Student: The target is an HTH-type transcriptional regulator from Enterobacteriaceae, possibly one domain of it.
Target sequence: MEHIVFKDDNQKLTSNRKSTVFSEFEQLRKGTGLKIDDFANVMGVSVAMVREWESRRVRPSPTELKLMRLIQANPQLSRQLLD
The starting design is a 94-residue minibinder, and it is the first parent sequence.
Starting binder sequence: GGGGGDDDDDDILYRAFKAFLKLPPKKPPSRKEQRQLLRLIFAEYRAAKAEYRRLKKKSKNKKIRKRKSFRRKLRRAKRRARVWEKVLRIALKQ

In silico complex, binder last:
Amino acid sequence: MEHIVFKDDNQKLTSNRKSTVFSEFEQLRKGTGLKIDDFANVMGVSVAMVREWESRRVRPSPTELKLMRLIQANPQLSRQLLD
Amino acid sequence: GGGGGDDDDDDILYRAFKAFLKLPPKKPPSRKEQRQLLRLIFAEYRAAKAEYRRLKKKSKNKKIRKRKSFRRKLRRAKRRARVWEKVLRIALKQ
């Protein structure tokens, strides 16, 4: 029963905030101050894709992770990319 | 690392980016990191533009161009290329 951890994770997901901080991708977006629509535009993806990232259902591609790193290192970049 | 292909480097970069996303950078990047960053930006721009060109060439086929999934993919590739072009321009102004 090596999957007991999954059951615990599922139960903690229902109580949520103690077992997780917001996903690292949601934290990045919130740190930019961008709404999800604008962040999707900055990243060149759909809003649906951003939701999949933030729910951890889909991992961003290496190119998307590189762009996120640039935005984290230079927050003004996200505003410049909206223009 | 003189190791294997790009896949090994991508795994390392993925873990490193995931870790850095959780912690804000404490100090500005070094000169070496800046050079690597510019190389990364240019490589991403070239890859994104190449993918867009490849899909645009495929769009000359009427059967392919009419598919919604293909038009979505083409639009996405165009957006990605535009995003990386902007990133490159901003980086070159620095």
All structures and effects discussed here are computed, expected from a structure prediction model, and real binding may not follow them. The first design puts methionine in place of Leu21, in the binder's helix 1, and serine in place of Pro25, in the loop after it. How does it fare?

Tutor: It ranks far worse than the parent sequence, so both mutations are dropped, as happens whenever a design fails to rank better. Leu21 only grazes the target's Gln72, and Pro25 has no lasting contact. The model no longer places the new binder with confidence, so there are no new contacts to compare. The old ones are too slight to explain so large a drop, and the two mutations can't be separated.

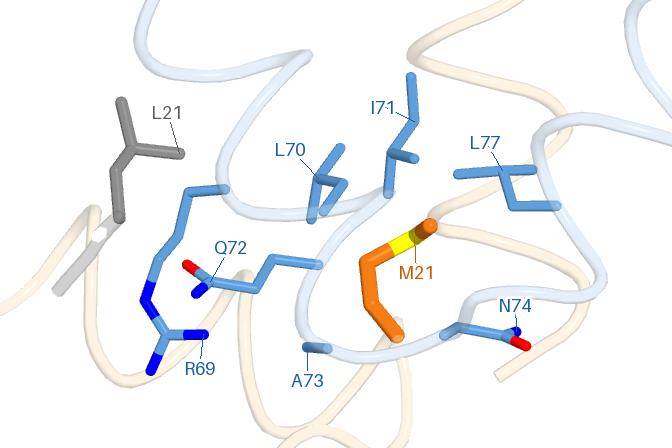
Methionine in place of Leu21, laid onto the earlier design's pose, near the target's Gln72, Leu70 and Leu77; the old side chain is gray, the new one orange and the target's residues blue. These views use one predicted model apiece and draw its polar contacts as dashes; a bond that most other predictions lack is treated as absent in the text.

Student: Next, tryptophan in place of Phe20 in helix 1, together with tyrosine in place of Lys86 in helix 4. What do these do?

Tutor: The pair is far less likely to bind, by the model, and its placement on the target becomes uncertain. In the parent sequence, Phe20 lies against the target's Arg69, while the Lys86 side chain hydrogen-bonds to the backbone of Leu81 and Asp83 at the target's end. Tyrosine has no positive charge to offer there, which may contribute, but the bulkier tryptophan could equally be to blame.

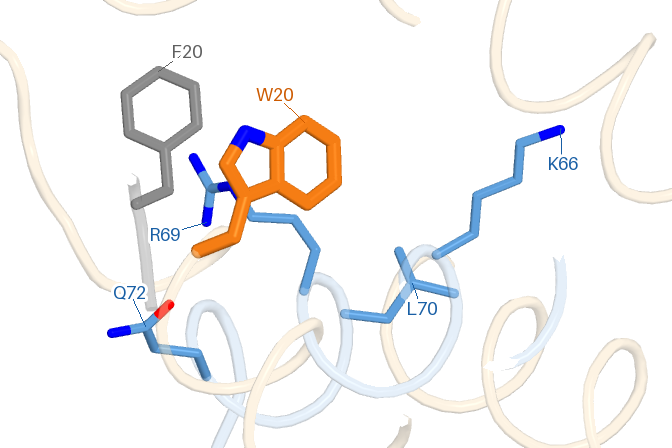
Tryptophan in place of Phe20, laid onto the earlier design's pose, with the target's Arg69, Lys66, Leu70 and Gln72.

Student: Now a single mutation: glutamine in place of Trp84, in helix 4.

Tutor: This one ranks far worse, and here one residue accounts for the whole effect. Trp84 rests its broad aromatic side chain on the target's Lys66, Leu67 and Leu70, and also hydrogen-bonds to Thr63. With glutamine, the model finds no dependable pose. Glutamine is polar and much smaller, so it probably can't replace the greasy surface that tryptophan offers the two leucines.

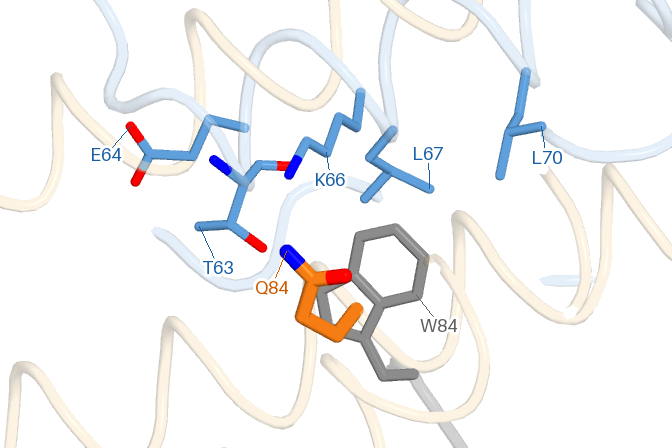
Glutamine in place of Trp84, laid onto the earlier design's pose, beside the target's Thr63, Lys66, Leu67 and Leu70.

Student: What about methionine in place of Leu40, in helix 2?

Tutor: It ranks far better, so methionine at position 40 is carried forward in a new parent sequence. Leucine touches only the target's Lys66; methionine packs against both Lys66 and Leu70. The likely reason is that its longer, flexible side chain reaches more of the surface. The binder also shifts in the model, bringing helix 1 closer: Asp11 forms a salt bridge with the target's Arg59, and Phe17 meets Met68.

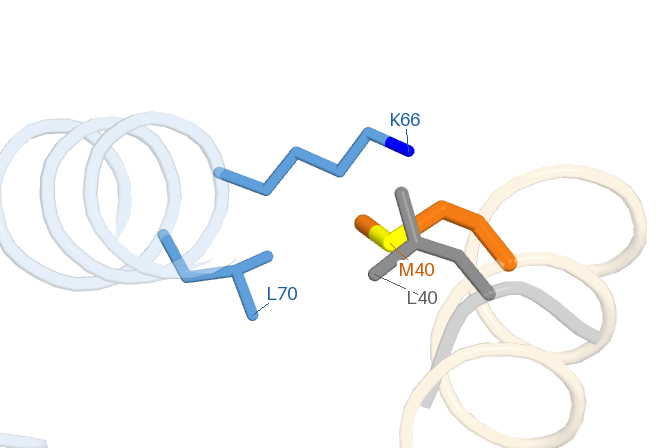
Methionine in place of Leu40, with the target's Lys66 and Leu70.

Student: On that new parent sequence, glutamine replaces Lys18 in helix 1. Does the charge matter?

Tutor: Hardly: the design ranks about level with its parent. Lys18 makes a salt bridge with the target's Glu24, and the uncharged glutamine has no steady contact at all. Leu21 lets go of Glu24 too. Since the ranking holds, this salt bridge probably adds little to the predicted binding.

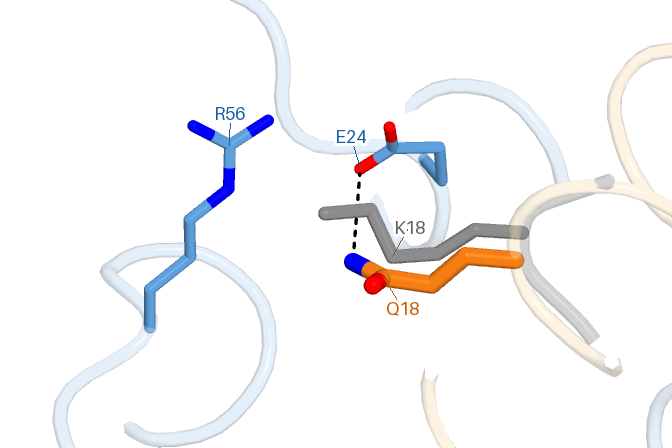
Glutamine in place of Lys18, with the target's Glu24 and Arg56.

Student: The next design changes two neighbors in helix 2: glutamate in place of Ile41 and tryptophan in place of Glu44.

Tutor: By the model, it is far less likely to bind, with no trustworthy placement left. Ile41 sits against the target's Leu70, where an acid is a poor match for a greasy neighbor. Glu44 pairs with the positive Lys66 and hydrogen-bonds to Thr63, and tryptophan can't supply that negative charge. Either loss could matter, and this design doesn't tell them apart.

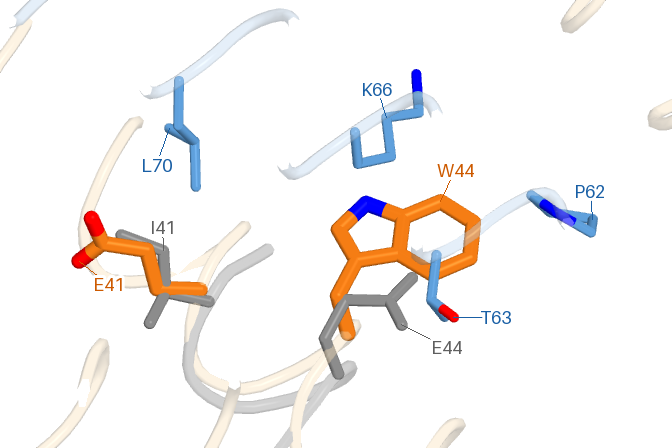
Tryptophan in place of Glu44 and glutamate in place of Ile41, with the target's Pro62, Thr63, Lys66 and Leu70.

Student: Then aspartate in place of Leu21 in helix 1, with threonine in place of Val87 in helix 4?

Tutor: Far worse again, and the predicted pose is lost. In the current parent, Leu21 packs against the target's Glu24 and Gln72, and Val87 against Leu81. Aspartate brings a negative charge close to Glu24, which should repel it, while threonine is more polar than valine beside a leucine. How much each contributes stays open.

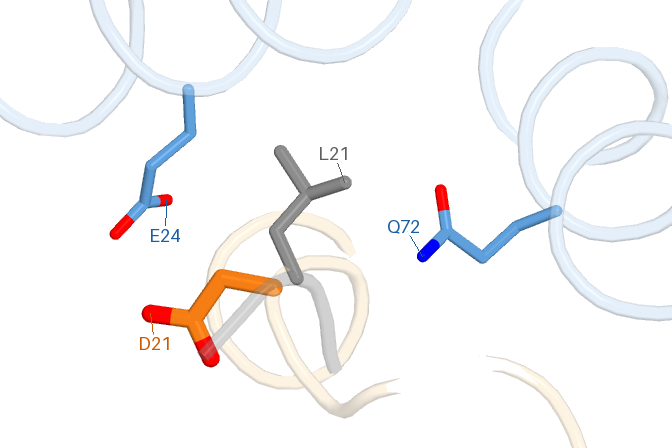
Aspartate in place of Leu21, with the target's Glu24 and Gln72.

Student: Alanine in place of Gly2, in the loose N-terminal stretch, looks far milder. Is it?

Tutor: Yes, the ranking is essentially unchanged. Neither glycine nor alanine at this position has a steady contact with the target, so a tiny change there probably has little to act on, even though the modelled pose moves somewhat.

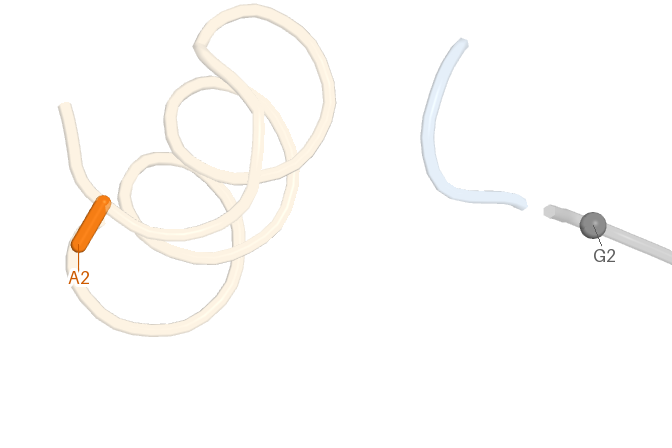
Alanine in place of Gly2, with the old binder laid onto the new pose; no target residue is close enough to be drawn.

Student: Two more mutations near the ends: glutamate in place of Asp8, at the start of helix 1, and isoleucine in place of Gln94, the last residue.

Tutor: Together they rank worse than the parent sequence. Neither position holds a steady contact before or after, and the first swap even keeps the negative charge. The contacts offer no explanation, and nothing shows which mutation is responsible.

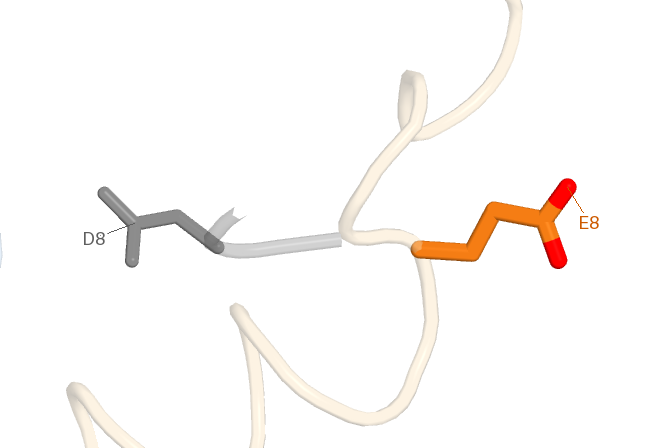
Glutamate in place of Asp8, with the old binder laid onto the new pose; no target residue is near enough to be drawn.

Student: Next, alanine in place of Gly4, early in helix 1, and glycine in place of Pro28, in the loop before helix 2.

Tutor: This pair ranks better, so both mutations join methionine 40 in the parent sequence. Oddly, neither residue touches the target, and the shifted pose actually gives up contacts: Asp11 loses its salt bridge with the target's Arg59, and Tyr14 leaves Phe25 and Arg59. The gain therefore isn't explained by contacts, and it belongs to the pair rather than to either mutation.

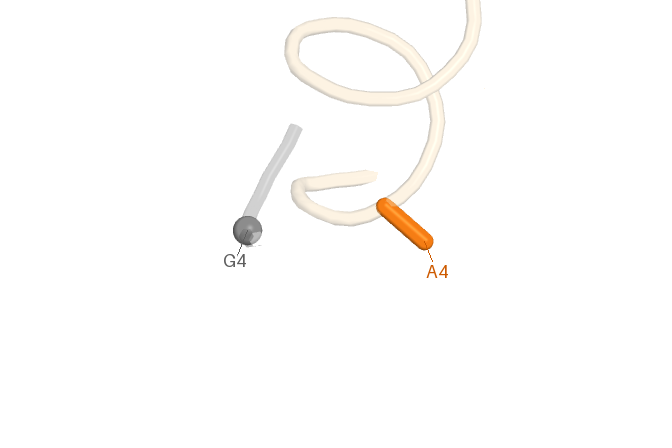
Alanine in place of Gly4, with the old binder laid onto the new pose; no target residue lies close enough to be drawn.

Student: With that parent, what does aspartate in place of Ala91, near the end of helix 4, do?

Tutor: It makes the design less likely to bind, by the model. Ala91 lightly touches the target's Ile4, and aspartate keeps no steady contact. A charged side chain is probably unwelcome beside a greasy isoleucine.

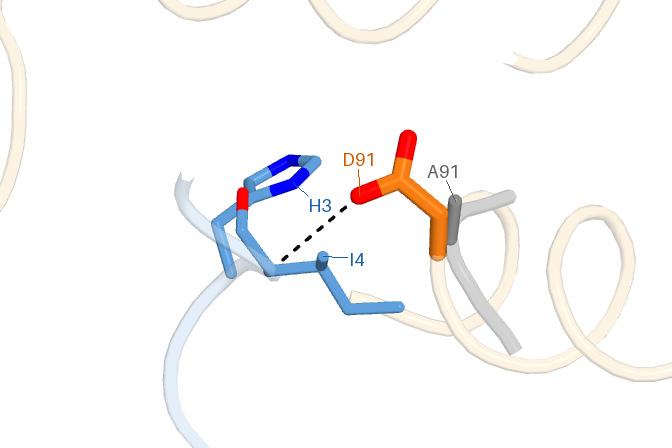
Aspartate in place of Ala91, with the target's His3 and Ile4.

Student: And glutamate in place of Gly5, back in the first turns of helix 1?

Tutor: No real difference in ranking. Position 5 is away from the target with either residue, so even a new charge seems to have nothing there to help or disturb.

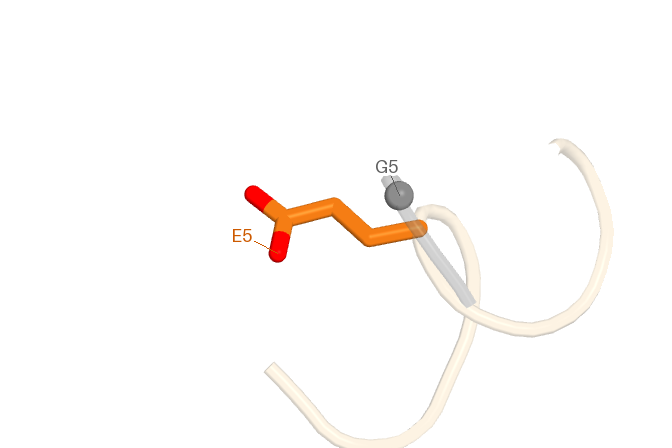
Glutamate in place of Gly5, with no target residue close enough to be drawn.

Student: Leu37, in helix 2, does touch the target. What if aspartate replaces it?

Tutor: The design ranks about the same, which is surprising. Leu37 packs against the target's Ile4, Val5 and Phe6, a greasy patch that aspartate abandons. In the shifted pose, aspartate lies against Leu70 instead. The leucine's contacts, though numerous, are apparently not essential to the prediction.

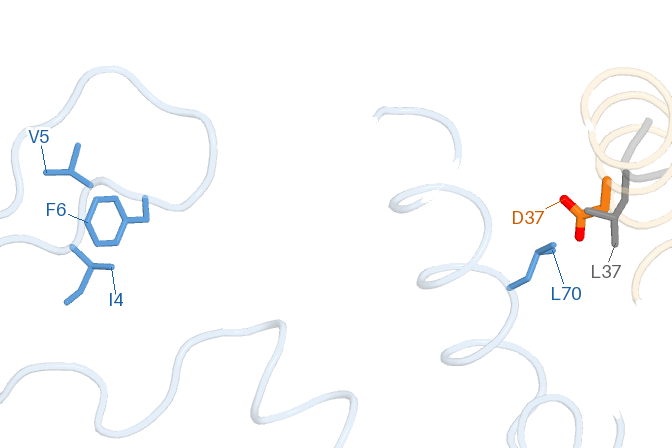
Aspartate in place of Leu37, with the target's Ile4, Val5, Phe6 and Leu70.

Student: Now lysine in place of Glu44 in helix 2, along with lysine in place of Arg80 in helix 4.

Tutor: That ranks far worse, and the model loses its confident placement. Glu44 forms a salt bridge with the target's Lys66 and hydrogen-bonds to Thr63; lysine would set positive against positive. Arg80 only brushes Gly44 and Thr63, and its swap keeps the charge. Suspicion falls on position 44, but this pair alone can't prove it.

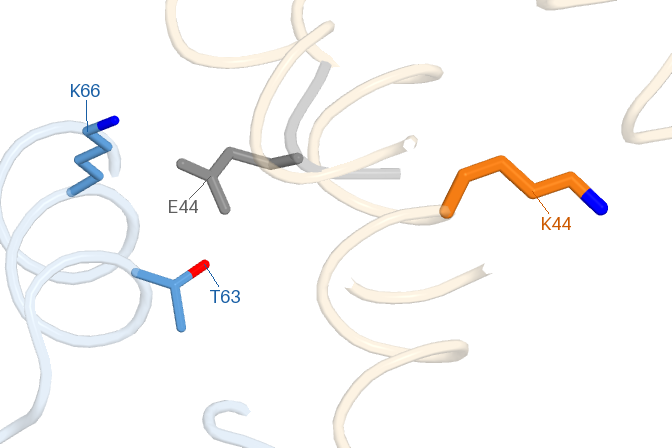
Lysine in place of Glu44, laid onto the earlier design's pose, with the target's Thr63 and Lys66.

Student: Before testing that further, another pair in helix 2: glycine in place of Leu37 and threonine in place of Ile41.

Tutor: The ranking barely moves. Glycine keeps only a faint touch on the target's Ile4, Val5 and Phe6, and threonine touches Leu70 as lightly as isoleucine does in this parent. Elsewhere, Ala91 now packs on Ile4, which may make up for some of the loss.

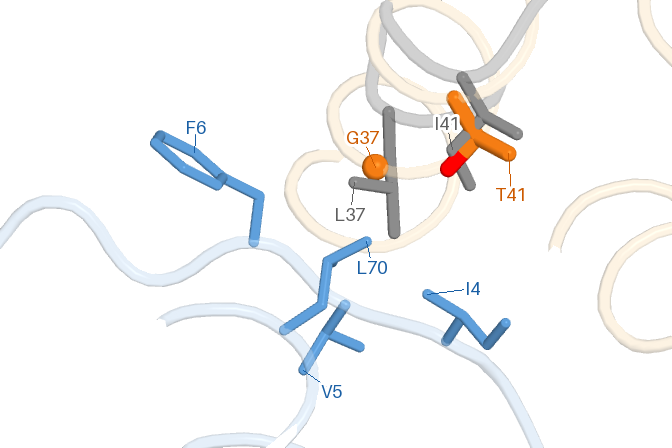
Glycine in place of Leu37 and threonine in place of Ile41, with the target's Ile4, Val5, Phe6 and Leu70.

Student: Back to position 44: alanine in place of Glu44, with nothing else changed.

Tutor: Far worse, and this time the effect is isolated. Alanine can neither pair with the target's Lys66 nor hydrogen-bond to Thr63, and the predicted pose falls apart. Losing the acid is enough, without any added bulk or opposite charge.

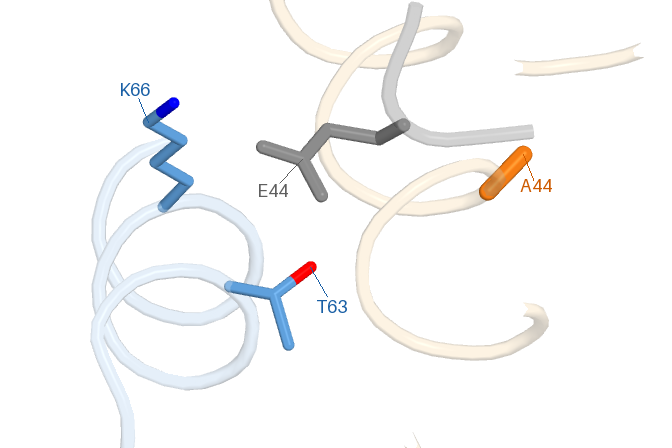
Alanine in place of Glu44, laid onto the earlier design's pose, with the target's Thr63 and Lys66.

Student: Then serine in place of Gln34 in helix 2, and alanine in place of Val87 in helix 4?

Tutor: This design is far less likely to bind, by the model, despite some new contacts, including a hydrogen bond from Arg80 to the backbone of the target's Gly44. Gln34 touches nothing before or after. Val87 packs on Leu81, and the smaller alanine only skims it, so the lost packing is the likelier cause, though not a proven one.

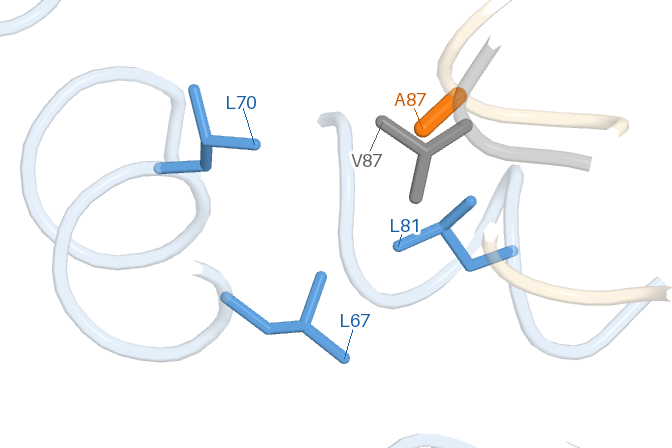
Alanine in place of Val87, with the target's Leu67, Leu70 and Leu81.

Student: And serine in place of Ile90 in helix 4, with phenylalanine in place of Gln94 at the end?

Tutor: It ranks far worse. Ile90 packs against the target's Leu77, Gln80 and Leu81; serine keeps only a hydrogen bond to Gln80. Gln94 loses its contact with Met1 when phenylalanine replaces it. Small, polar serine probably gives up too much greasy contact, but the second mutation may share the blame.

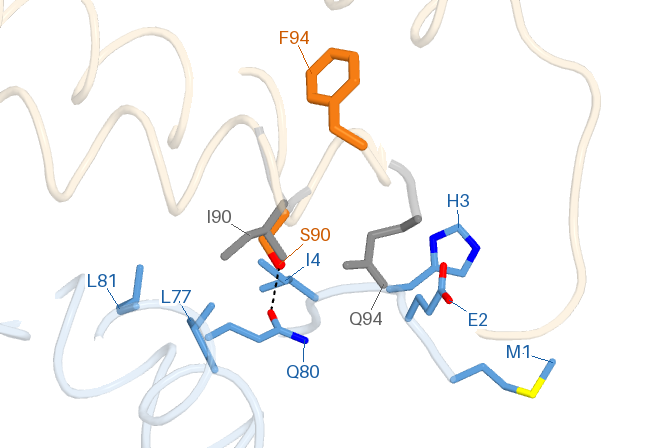
Serine in place of Ile90 and phenylalanine in place of Gln94, with the target's Met1, Leu77, Gln80 and Leu81.

Student: So which design ends up best?

Tutor: The one with methionine in place of Leu40, alanine in place of Gly4 and glycine in place of Pro28. It ranks far better than the starting design, and its predicted interface is confident.
Best binder sequence: GGGAGDDDDDDILYRAFKAFLKLPPKKGPSRKEQRQLLRMIFAEYRAAKAEYRRLKKKSKNKKIRKRKSFRRKLRRAKRRARVWEKVLRIALKQ

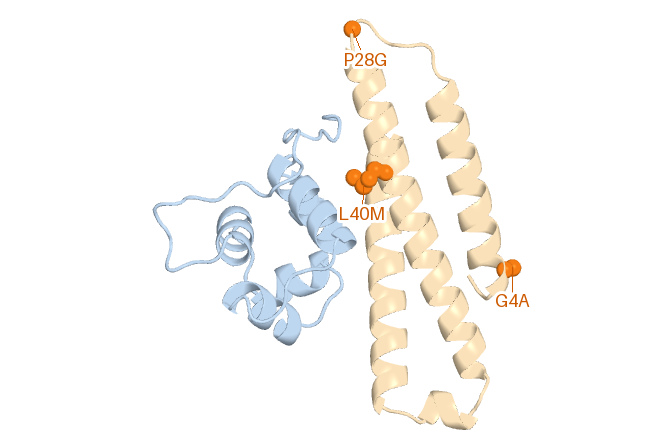
The whole final complex, with the target pale blue, the binder pale orange, and the side chains that differ from the start as orange spheres.

Student: What, then, does this target want from a binder?

Tutor: The predictions favor two binder helices, 2 and 4, that combine greasy contacts with one well-placed acid. Position 44 needs glutamate, facing the target's Lys66 and Thr63: alanine alone ruins the prediction, and the designs with lysine or tryptophan there fail too. Position 84 favors a large aromatic, tryptophan, over Lys66, Leu67 and Leu70; glutamine fails. Position 40 favors methionine over leucine, reaching Lys66 and Leu70.

Farther along helix 4, valine at 87 and isoleucine at 90 suit the greasy area around Leu77 and Leu81. Smaller or more polar replacements go with large losses, though always alongside another mutation. Lys86, which bonds to the backbone of Leu81, is also best kept, with the same doubt. An acid at 91, near Ile4, is best avoided.

Contact alone doesn't settle importance. Leu37 touches three target residues yet tolerates aspartate, and also glycine when paired with threonine at 41. Leu21 has modest contacts, yet both designs that change it fail, each with a second mutation. Positions 2 and 5 tolerate the changes tried, while the gain from the pair at 4 and 28 shows that residues off the interface can matter, for reasons the contacts don't reveal.